# Designing a minibinder against a Dyadobacter lipocalin-like protein: the edits, one mutant at a time

The target is the lipocalin-like domain-containing protein from Dyadobacter.

Target sequence: MTMKRSITTIFRNACMVGALFMFCSITSCGKSEVDPETDDTEQTGTFKIDGVEYKGKTSVQTFTNGNYSILCENDSPYKFIQITFHSKAEAEKGGTFKAEDYKMDIPSGSANVGIDGNTYNPDGNSVIIVSGKKITLSTLKLNQTGGGTKTATIQSAAISF

Starting binder, 63 residues: QSFEEALERFLARLKYDFNRFIDSVREEAEEDEGLTLEDILGSPDFANFMDSVKQLVEQFLAQ

The two are predicted to dock like this:
């Protein structure tokens, strides 16, 4: 099946992949050969989206392609902010990062922000600042990708990792 | 934390990771009219998505 057709065809194939996901969960039940080190130091953050303030614990993840994400989660009601950088080394070195359009592989010098189950592109030329393993950003307007019409505004975030 | 809270977190993060992957596929399909399902399932983007899913499942099962 060619992919030039509708997104609906892609979603149907993705539903089939979802079934495969359940199968992969069962077959991948073993522990990793090398346990990733968990940072026992509790890190936290705050973020404000569409006028609502959230706070919670921070966690980190390194993806197979080397991209590095920082996730801050509010438990009740559940809400998150996830900021993805090109690499762990780049995020830890810090500096000023371009708020980048959604991409699966985030280029050097950029970061992308997710806030819910949708993907978003930033509007304008906002930056994300990292210093001392603390992410700060001010007003960042987000537009949903993928044919969606949702928008959101992050008023602020301050997330330690 | 309760099972319901763990499940809610898992599903929300899974939805985000899935939509990131689907939007990546959509972007590539706009650039390559010959893109096939086989191309997608063999791609680095799919491997990253599956790795993310594996990590989410491992986190969920560790509750």
């Amino acid at each position: 099946m060619t992919m030039k057709r509708s997104i609906t065809t892609i979603f149907r194939n993705a539903c089939m992949v979802g079934a495969l996901f359940m199968f992969c969960s069962i077959t991948s039940c073993g522990k990793s050969e090398v346990d990733p080190e968990t940072d026992d130091t509790e890190q936290t953050g705050t973020f404000k989206i569409d006028g609502v303030e959230y706070k919670g614990k921070t966690s980190v993840q390194t993806f197979t392609n080397g991209n590095y994400s920082i996730l801050c989660e509010n438990d009740s009601p559940y809400k998150f902010i996830q900021i993805t950088f090109h690499s762990k080394a780049e995020a830890e070195k810090g500096g000023t990062f371009k708020a980048e359009d959604y991409k699966m592989d985030i280029p050097s010098g950029s970061a992308n922000v997710g806030i819910d189950g949708n993907t978003y592109n930033p509007d304008g030329n906002s930056v994300i600042i990292v210093s001392g393993k603390k992410i700060t950003l001010s007003t960042l307007k987000l537009n949903q990708t993928g044919g969606g019409t949702k928008t959101a505004t992050i008023q602020s975030a301050a997330i330690s990792f | 934390q309760s099972f319901e809270e763990a499940l809610e977190r898992f599903l929300a993060r899974l939805k985000y990771d899935f939509n990131r992957f689907i939007d990546s596929v959509r972007e590539e399909a706009e650039e390559d009219e010959g893109l096939t399902l086989e191309d997608i399932l063999g791609s680095p983007d799919f491997a990253n998505f599956m790795d993310s899913v594996k990590q989410l499942v491992e986190q969920f099962l560790a509750q």

Everything here is computed, the structures and the outcomes alike: a model's view of the interface, not a lab assay, decides how each mutant is judged.

## R13E, D23P, E33K

The first mutant changes three binder residues. R13E and D23P are in helix 1, and E33K is in the loop after it. R13E turns a positive charge negative, E33K does the reverse, and D23P puts a proline inside a helix. The model doesn't settle on a placement for the starting binder, so there are no reliable contacts to list for the old residues.

The mutant ranks worse, and the starting design stays the running best. The new side chains have no dependable placement either. Proline is a poor fit for the middle of a helix, so D23P may contribute, but the three edits can't be separated.

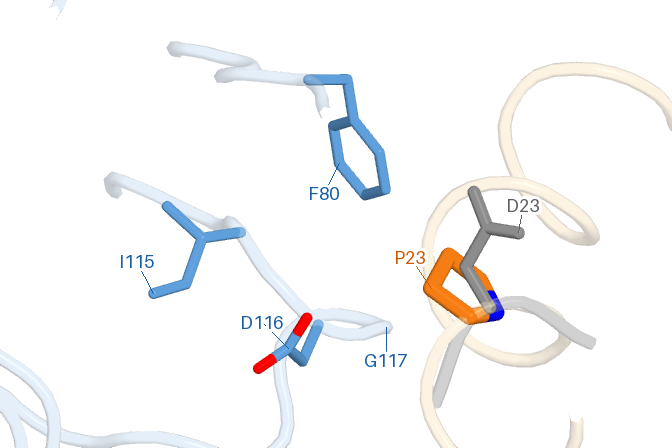
Close-up of D23P with the old binder laid onto the new pose: old side chain gray, new one orange, and the target's F80, I115, D116 and G117 in blue. Each close-up shows one of several predicted models, with close polar atoms joined by dashes; only those that persist from model to model count as bonds in the text.

## I22M, R26E

Both edits are in helix 1 of the starting binder. I22M swaps one greasy side chain for a longer, more flexible one, while R26E reverses a charge. What I22 and R26 touch is still unknown, because the binder has no trustworthy placement.

Predicted binding is essentially unchanged, so neither edit is carried forward. The placement remains unsettled, and no contacts explain the result.

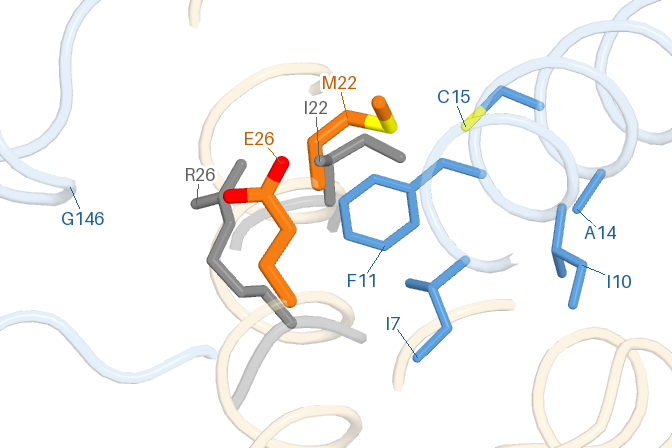
Close-up of I22M and R26E, with the target's I7, I10, F11, A14, C15 and G146.

## K15Y, R26S, E33Q

Next come two helix 1 edits and one in the loop. K15Y trades a positive charge for an aromatic ring, R26S trades a long charged side chain for a small polar one, and E33Q removes a negative charge but keeps a similar shape. The old residues again have no contacts that can be relied on.

This mutant ranks about level with the running best, which stays as it is. With no firm placement for the new residues, the model offers no structural reason.

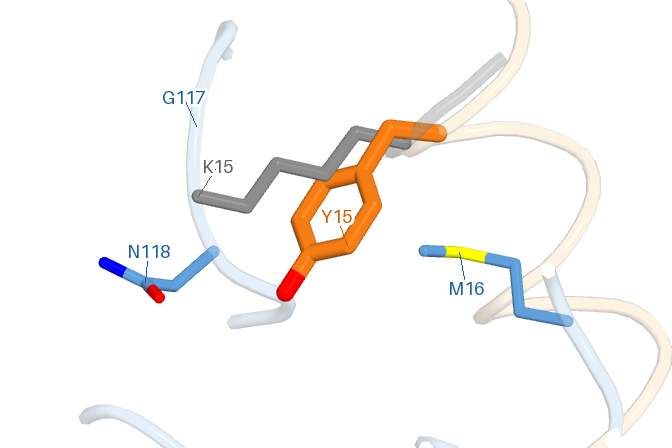
Close-up of K15Y, with the target's M16, G117 and N118.

## E8L, N19Y

Both positions are in helix 1. E8L replaces an acid with a greasy side chain, and N19Y replaces a compact polar residue with a bulky aromatic one. Neither E8 nor N19 can be assigned a target partner yet.

The pair is computed to be unfavorable, and the starting design is kept. L8 and Y19 have no reliable contacts, so the cause stays open. The extra bulk at position 19 is one possibility.

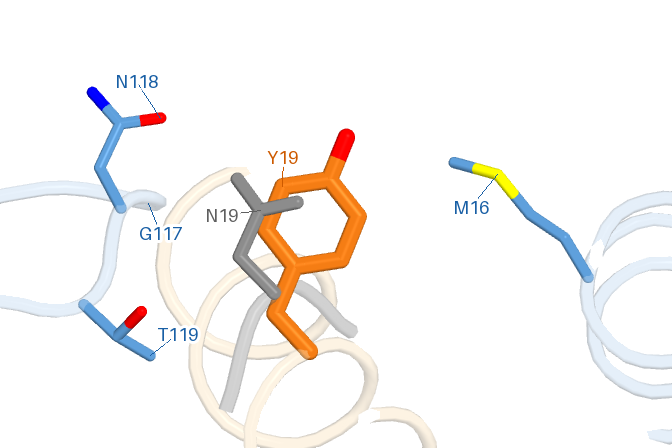
Close-up of N19Y, with the target's M16, G117, N118 and T119.

## R9Q, A12M, F46I

R9Q and A12M are in helix 1, and F46I is in helix 3. R9Q removes a positive charge, A12M enlarges a small side chain, and F46I gives up an aromatic ring. The starting binder's contacts at these sites can't be read with confidence.

This combination is predicted to bind worse, so none of it is kept. The new residues are no better placed. Losing the charge at R9 could matter, but that is only a guess while the pose is unsettled.

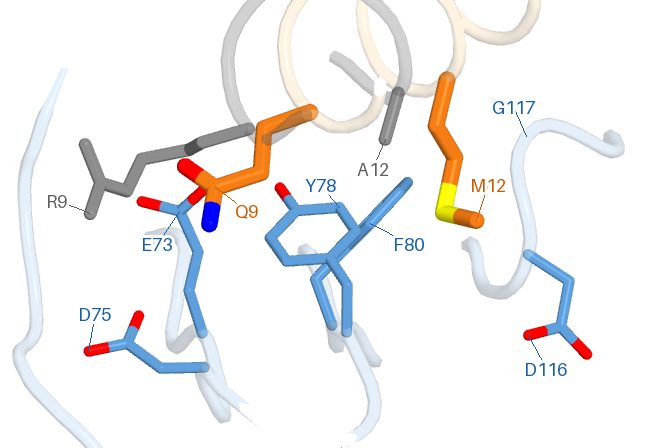
Close-up of A12M and R9Q, with the target's E73, D75, Y78, F80, D116 and G117.

## R9K, R20Y, L41F

R9K keeps the positive charge on a different side chain. R20Y, also in helix 1, swaps a charge for an aromatic ring, and L41F enlarges a greasy residue in helix 2. None of the three old residues has a known target contact at this stage.

The result is a predicted loss, and the running best is still the starting design. There are no trustworthy contacts to point to. Since R9K preserves the charge, charge at position 9 alone doesn't account for this result.

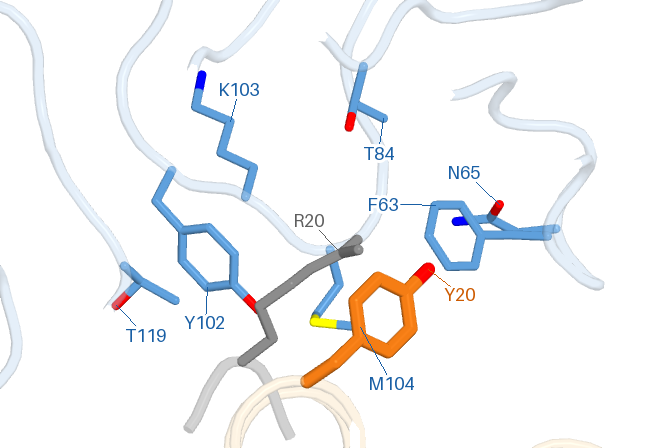
Close-up of R20Y, with the target's F63, N65, T84, Y102, K103, M104 and T119.

## N19S, D23V, N48E

N19S shrinks a polar residue in helix 1. D23V, one turn further along, replaces an acid with a compact greasy side chain. N48E puts a negative charge into helix 3. As before, the old residues have no dependable contacts.

This mutant ranks far better and becomes the running best, so all three edits carry forward. The binder now has a confident placement. S19's side chain hydrogen-bonds to the backbone of the target's G117, and V23 rests against the target's Y102. E48 lies against the target's F63 and T64, with hydrogen bonds to T64 and to the backbone of T64 and N65. The likely reason is that these side chains suit their new neighbors in size and polarity, though the large gain belongs to the trio, not to any one edit.

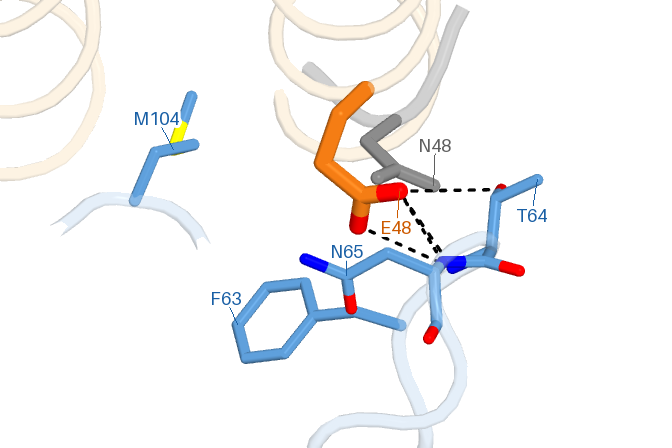
Close-up of N48E, with the target's F63, T64, N65 and M104.

## R9E, F18W

With the pose settled, the old contacts can be described. The binder's R9 forms salt bridges with the target's E73 and D75 and lies against its Y78. F18, on the same helix, presses on the target's F11. R9E reverses the charge, and F18W installs a larger aromatic.

Predicted binding is sharply reduced, and the running best is unchanged. The confident placement is gone, so E9 and W18 have no contacts to report. R9E probably hurts by setting a negative charge near two target acids, but F18W may share the blame.

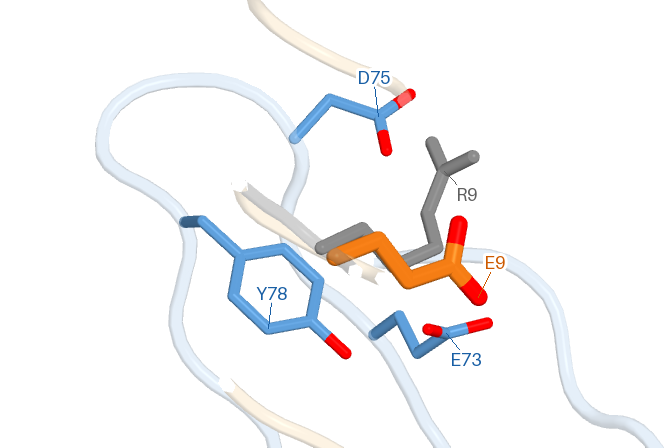
Close-up of R9E laid onto the earlier design's pose, with the target's E73, D75 and Y78.

## A12D, D17Y

A12 touches the target's Y78, while D17 has no lasting target contact. A12D adds a negative charge in helix 1, and D17Y removes one in favor of an aromatic ring.

The mutant is predicted to bind better, and both edits join the running best. D12 still touches Y78. Y17 hydrogen-bonds to the target's Q61 and lies against F63. Nearby, the binder's R13 gains contact with Y78 and a hydrogen bond to Q82, and S19 now reaches N118. In exchange, Y16 leaves N118 and Q55 loses its contacts with Q61. Tyrosine's ring and hydroxyl plausibly suit the F63 and Q61 pair, but the two edits aren't tested apart.

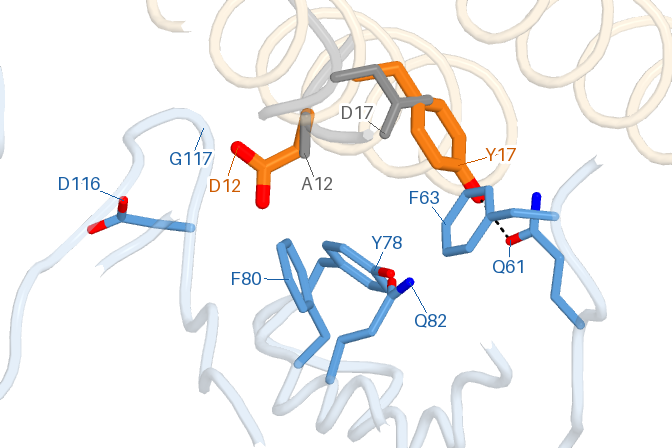
Close-up of A12D and D17Y, with the target's Q61, F63, Y78, F80, Q82, D116 and G117.

## V25R, R26I

These neighbors are in helix 1. V25 rests on the target's F11. R26's side chain hydrogen-bonds to the backbone of the target's G146, although it also sits near the like-charged R12. V25R brings in a positive charge, and R26I takes one away.

The swap ranks worse, so V25 and R26 stay. Neither new residue keeps a steady target contact, and the binder's Y16 also loses the target's G114. A likely factor is that isoleucine's side chain can't replace R26's hydrogen bond, though V25R could contribute too.

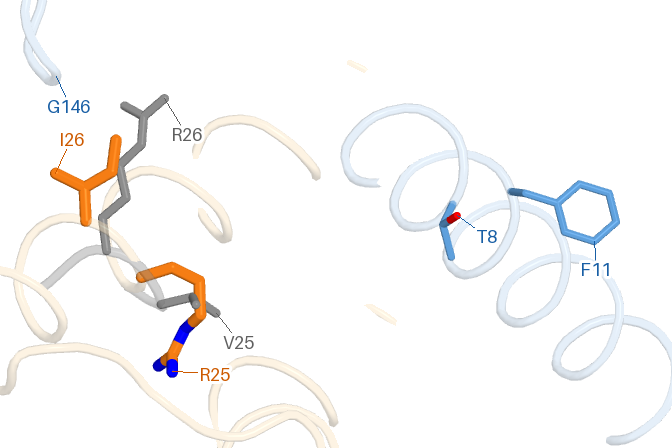
Close-up of R26I and V25R, with the target's T8, F11 and G146.

## R9L, E58M

R9 now pairs with the target's E73 and still lies against Y78. E58, in helix 3, makes only slight contact with the target's I26. R9L and E58M both replace charged side chains with greasy ones.

The outcome is a large predicted loss, and the running best stands. The model no longer places the binder confidently, so L9 and M58 have no readable contacts. Leucine can't form a salt bridge with E73, which is a plausible cause, but E58M isn't ruled out.

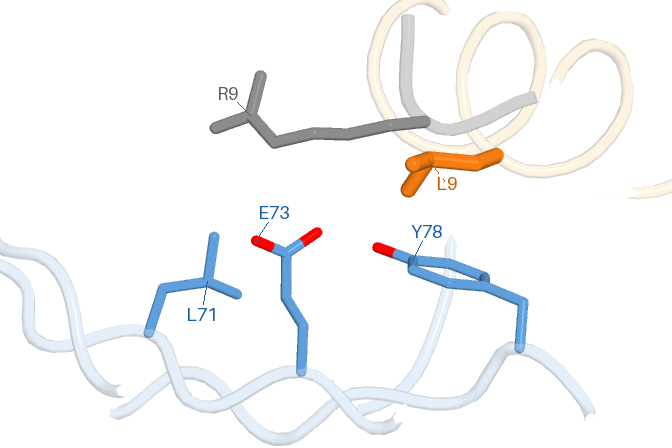
Close-up of R9L, with the target's L71, E73 and Y78.

## R20Y, E30K

R20 is well engaged: it lies against the target's F63, Y102 and M104, and its own backbone hydrogen-bonds to Y102. E30, near the end of helix 1, sits by the target's K4. R20Y brings in an aromatic ring, and E30K reverses a charge.

This mutant ranks far worse and is dropped. The confident pose disappears again, leaving no contacts for Y20 or K30. E30K may hurt by placing a positive charge near K4. R20Y can't be judged separately.

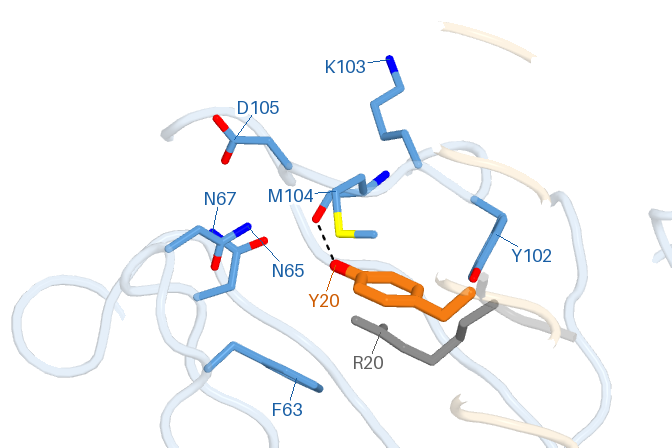
Close-up of R20Y, with the target's F63, N65, N67, Y102, K103, M104 and D105.

## D12I, K54R

D12 touches the target's Y78, and K54, in helix 3, lies along the target's M22. D12I replaces an acid with a branched greasy side chain. K54R keeps the positive charge on a different side chain.

Predicted binding is improved, and both edits carry forward. I12 now touches F80 as well as Y78, and R54 reaches I26 as well as M22. Isoleucine is probably the better match for these aromatic residues, though K54R shares the credit.

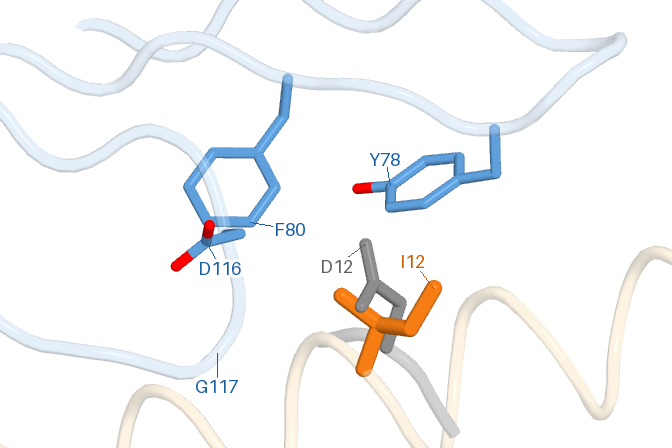
Close-up of D12I, with the target's Y78, F80, D116 and G117.

## P44R, D51F

Both residues are in helix 3. P44 has no steady target contact, while D51 touches the target's T64. P44R adds a positive charge, and D51F replaces an acid with an aromatic ring.

The predicted effect is flat, so P44 and D51 remain. R44 finds no steady partner. F51 keeps T64 and adds V34, but the binder's L14 loses M16, Y17 loses its packing against Q61, and R54 loses M22. Those losses may offset the larger side chain's new contact.

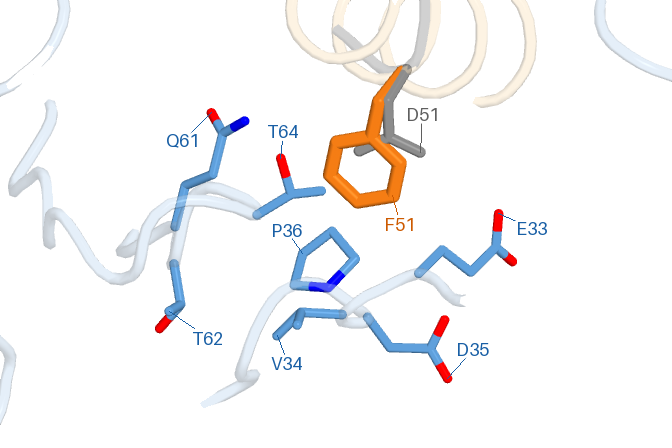
Close-up of D51F with the old binder laid onto the new pose, and the target's E33, V34, D35, P36, Q61, T62 and T64.

## L35V, Q59R

L35 is in the loop after helix 1, and Q59 is in helix 3. Neither has a steady target contact. L35V trims a greasy side chain, and Q59R adds a positive charge.

The pair is computed to be unfavorable and isn't kept. V35 and R59 make no steady contact either. Elsewhere, the binder's R9 switches its salt bridge from E73 to D75, E5 loses its hydrogen bond to S76, and L14 loses M16. The contacts show what changes but not why these edits would cause it.

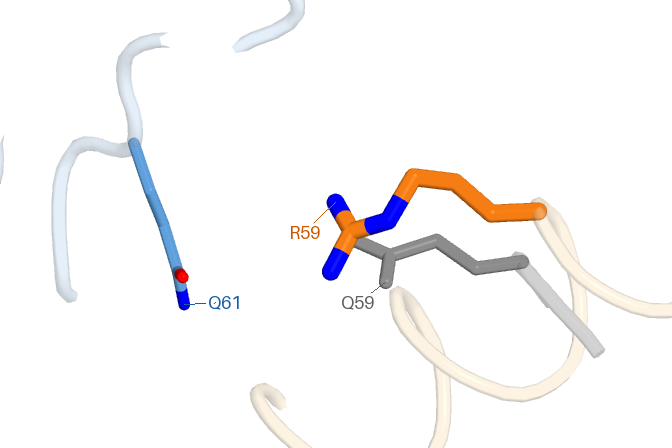
Close-up of Q59R, with the target's Q61.

## Y16F, Y17E

Y16 touches the target's F80, G114, D116 and G117. Y17 hydrogen-bonds to Q61 and lies against Q61 and F63. Y16F removes only a hydroxyl, while Y17E replaces an aromatic ring with an acid.

The double mutant is predicted to bind far worse, and both tyrosines stay. The pose shifts. F16 touches Q82 and G117, and E17 has only slight contact with F63. R9 switches from E73 to D75, L14 loses M16, and S19 loses N118. Glutamate is likely a poor substitute for an aromatic ring beside F63, but the part played by Y16F isn't isolated.

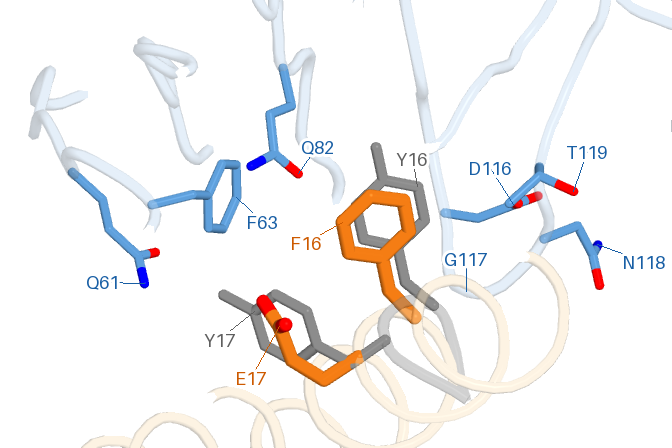
Close-up of Y16F and Y17E, with the target's Q61, F63, Q82, D116, G117, N118 and T119.

## I22M, R26E, D39E

I22 rests on the target's F11, and R26's side chain hydrogen-bonds to the backbone of G146. D39, in helix 2, has no steady target contact. I22M and R26E return here in a different background, joined by D39E, which lengthens an acidic side chain.

This mutant ranks worse, so the running best is unchanged. M22 touches F11 and R12, while E26 touches T8 and forms a salt bridge with R12. E39 has no steady contact. The binder's L14, F49 and V53 lose M16, C15 and A19 respectively. The new salt bridge apparently doesn't compensate for the contacts lost, but no single edit can be blamed.

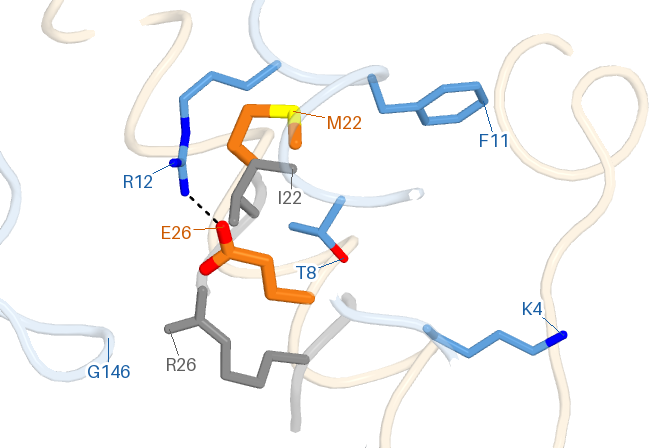
Close-up of R26E and I22M, with the target's K4, T8, F11, R12 and G146.

## The final design

The overall best is the D12I, K54R mutant, which also carries D17Y, N19S, D23V and N48E. Compared with the starting design, it has A12I at position 12 and ranks far better by prediction.

Final binder: QSFEEALERFLIRLKYYFSRFIVSVREEAEEDEGLTLEDILGSPDFAEFMDSVRQLVEQFLAQ

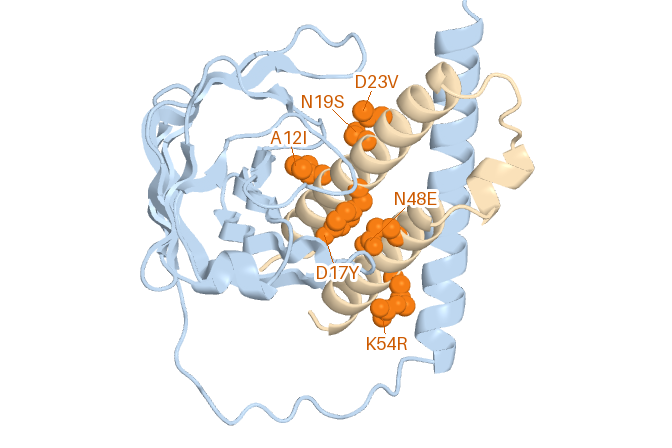
The whole final complex, with the target in pale blue, the binder in pale orange, and the side chains that differ from the start as orange spheres.

## What this target wants from a binder

The predictions favor a positive charge at position 9, where arginine pairs with the target's E73 and lies against Y78. Every mutant that changes R9 ranks worse, even with lysine, though always alongside other edits. Next to it, position 12 favors isoleucine against Y78 and F80. The failed A12M combination warns that not every greasy residue there is a safe choice.

Positions 16 and 17 favor tyrosines, the second one beside Q61 and F63. Small, polar S19 suits the spot near G117 and N118, and compact V23 suits Y102. E48 answers the polar T64 and N65. Arginine looks worth keeping at position 20, since both mutants with R20Y rank worse, again in company. R26 is less clear: changing it makes little difference before the pose is settled, but accompanies losses afterward.

The rest of the interface is largely greasy. F18, F21, I22, L37 and I40 gather around the target's F11, while F49, M50, V53, V57, F60 and L61 cover the stretch from C15 to I26. R54 adds contacts with M22 and I26.

The predictions advise against an acid at position 9 or 17, a proline at 23, and a positive charge at 30, near the target's K4. These warnings come from combined edits, so they are leads to test one at a time. Even residues without steady contacts, such as L35 and Q59, shouldn't be assumed free to change.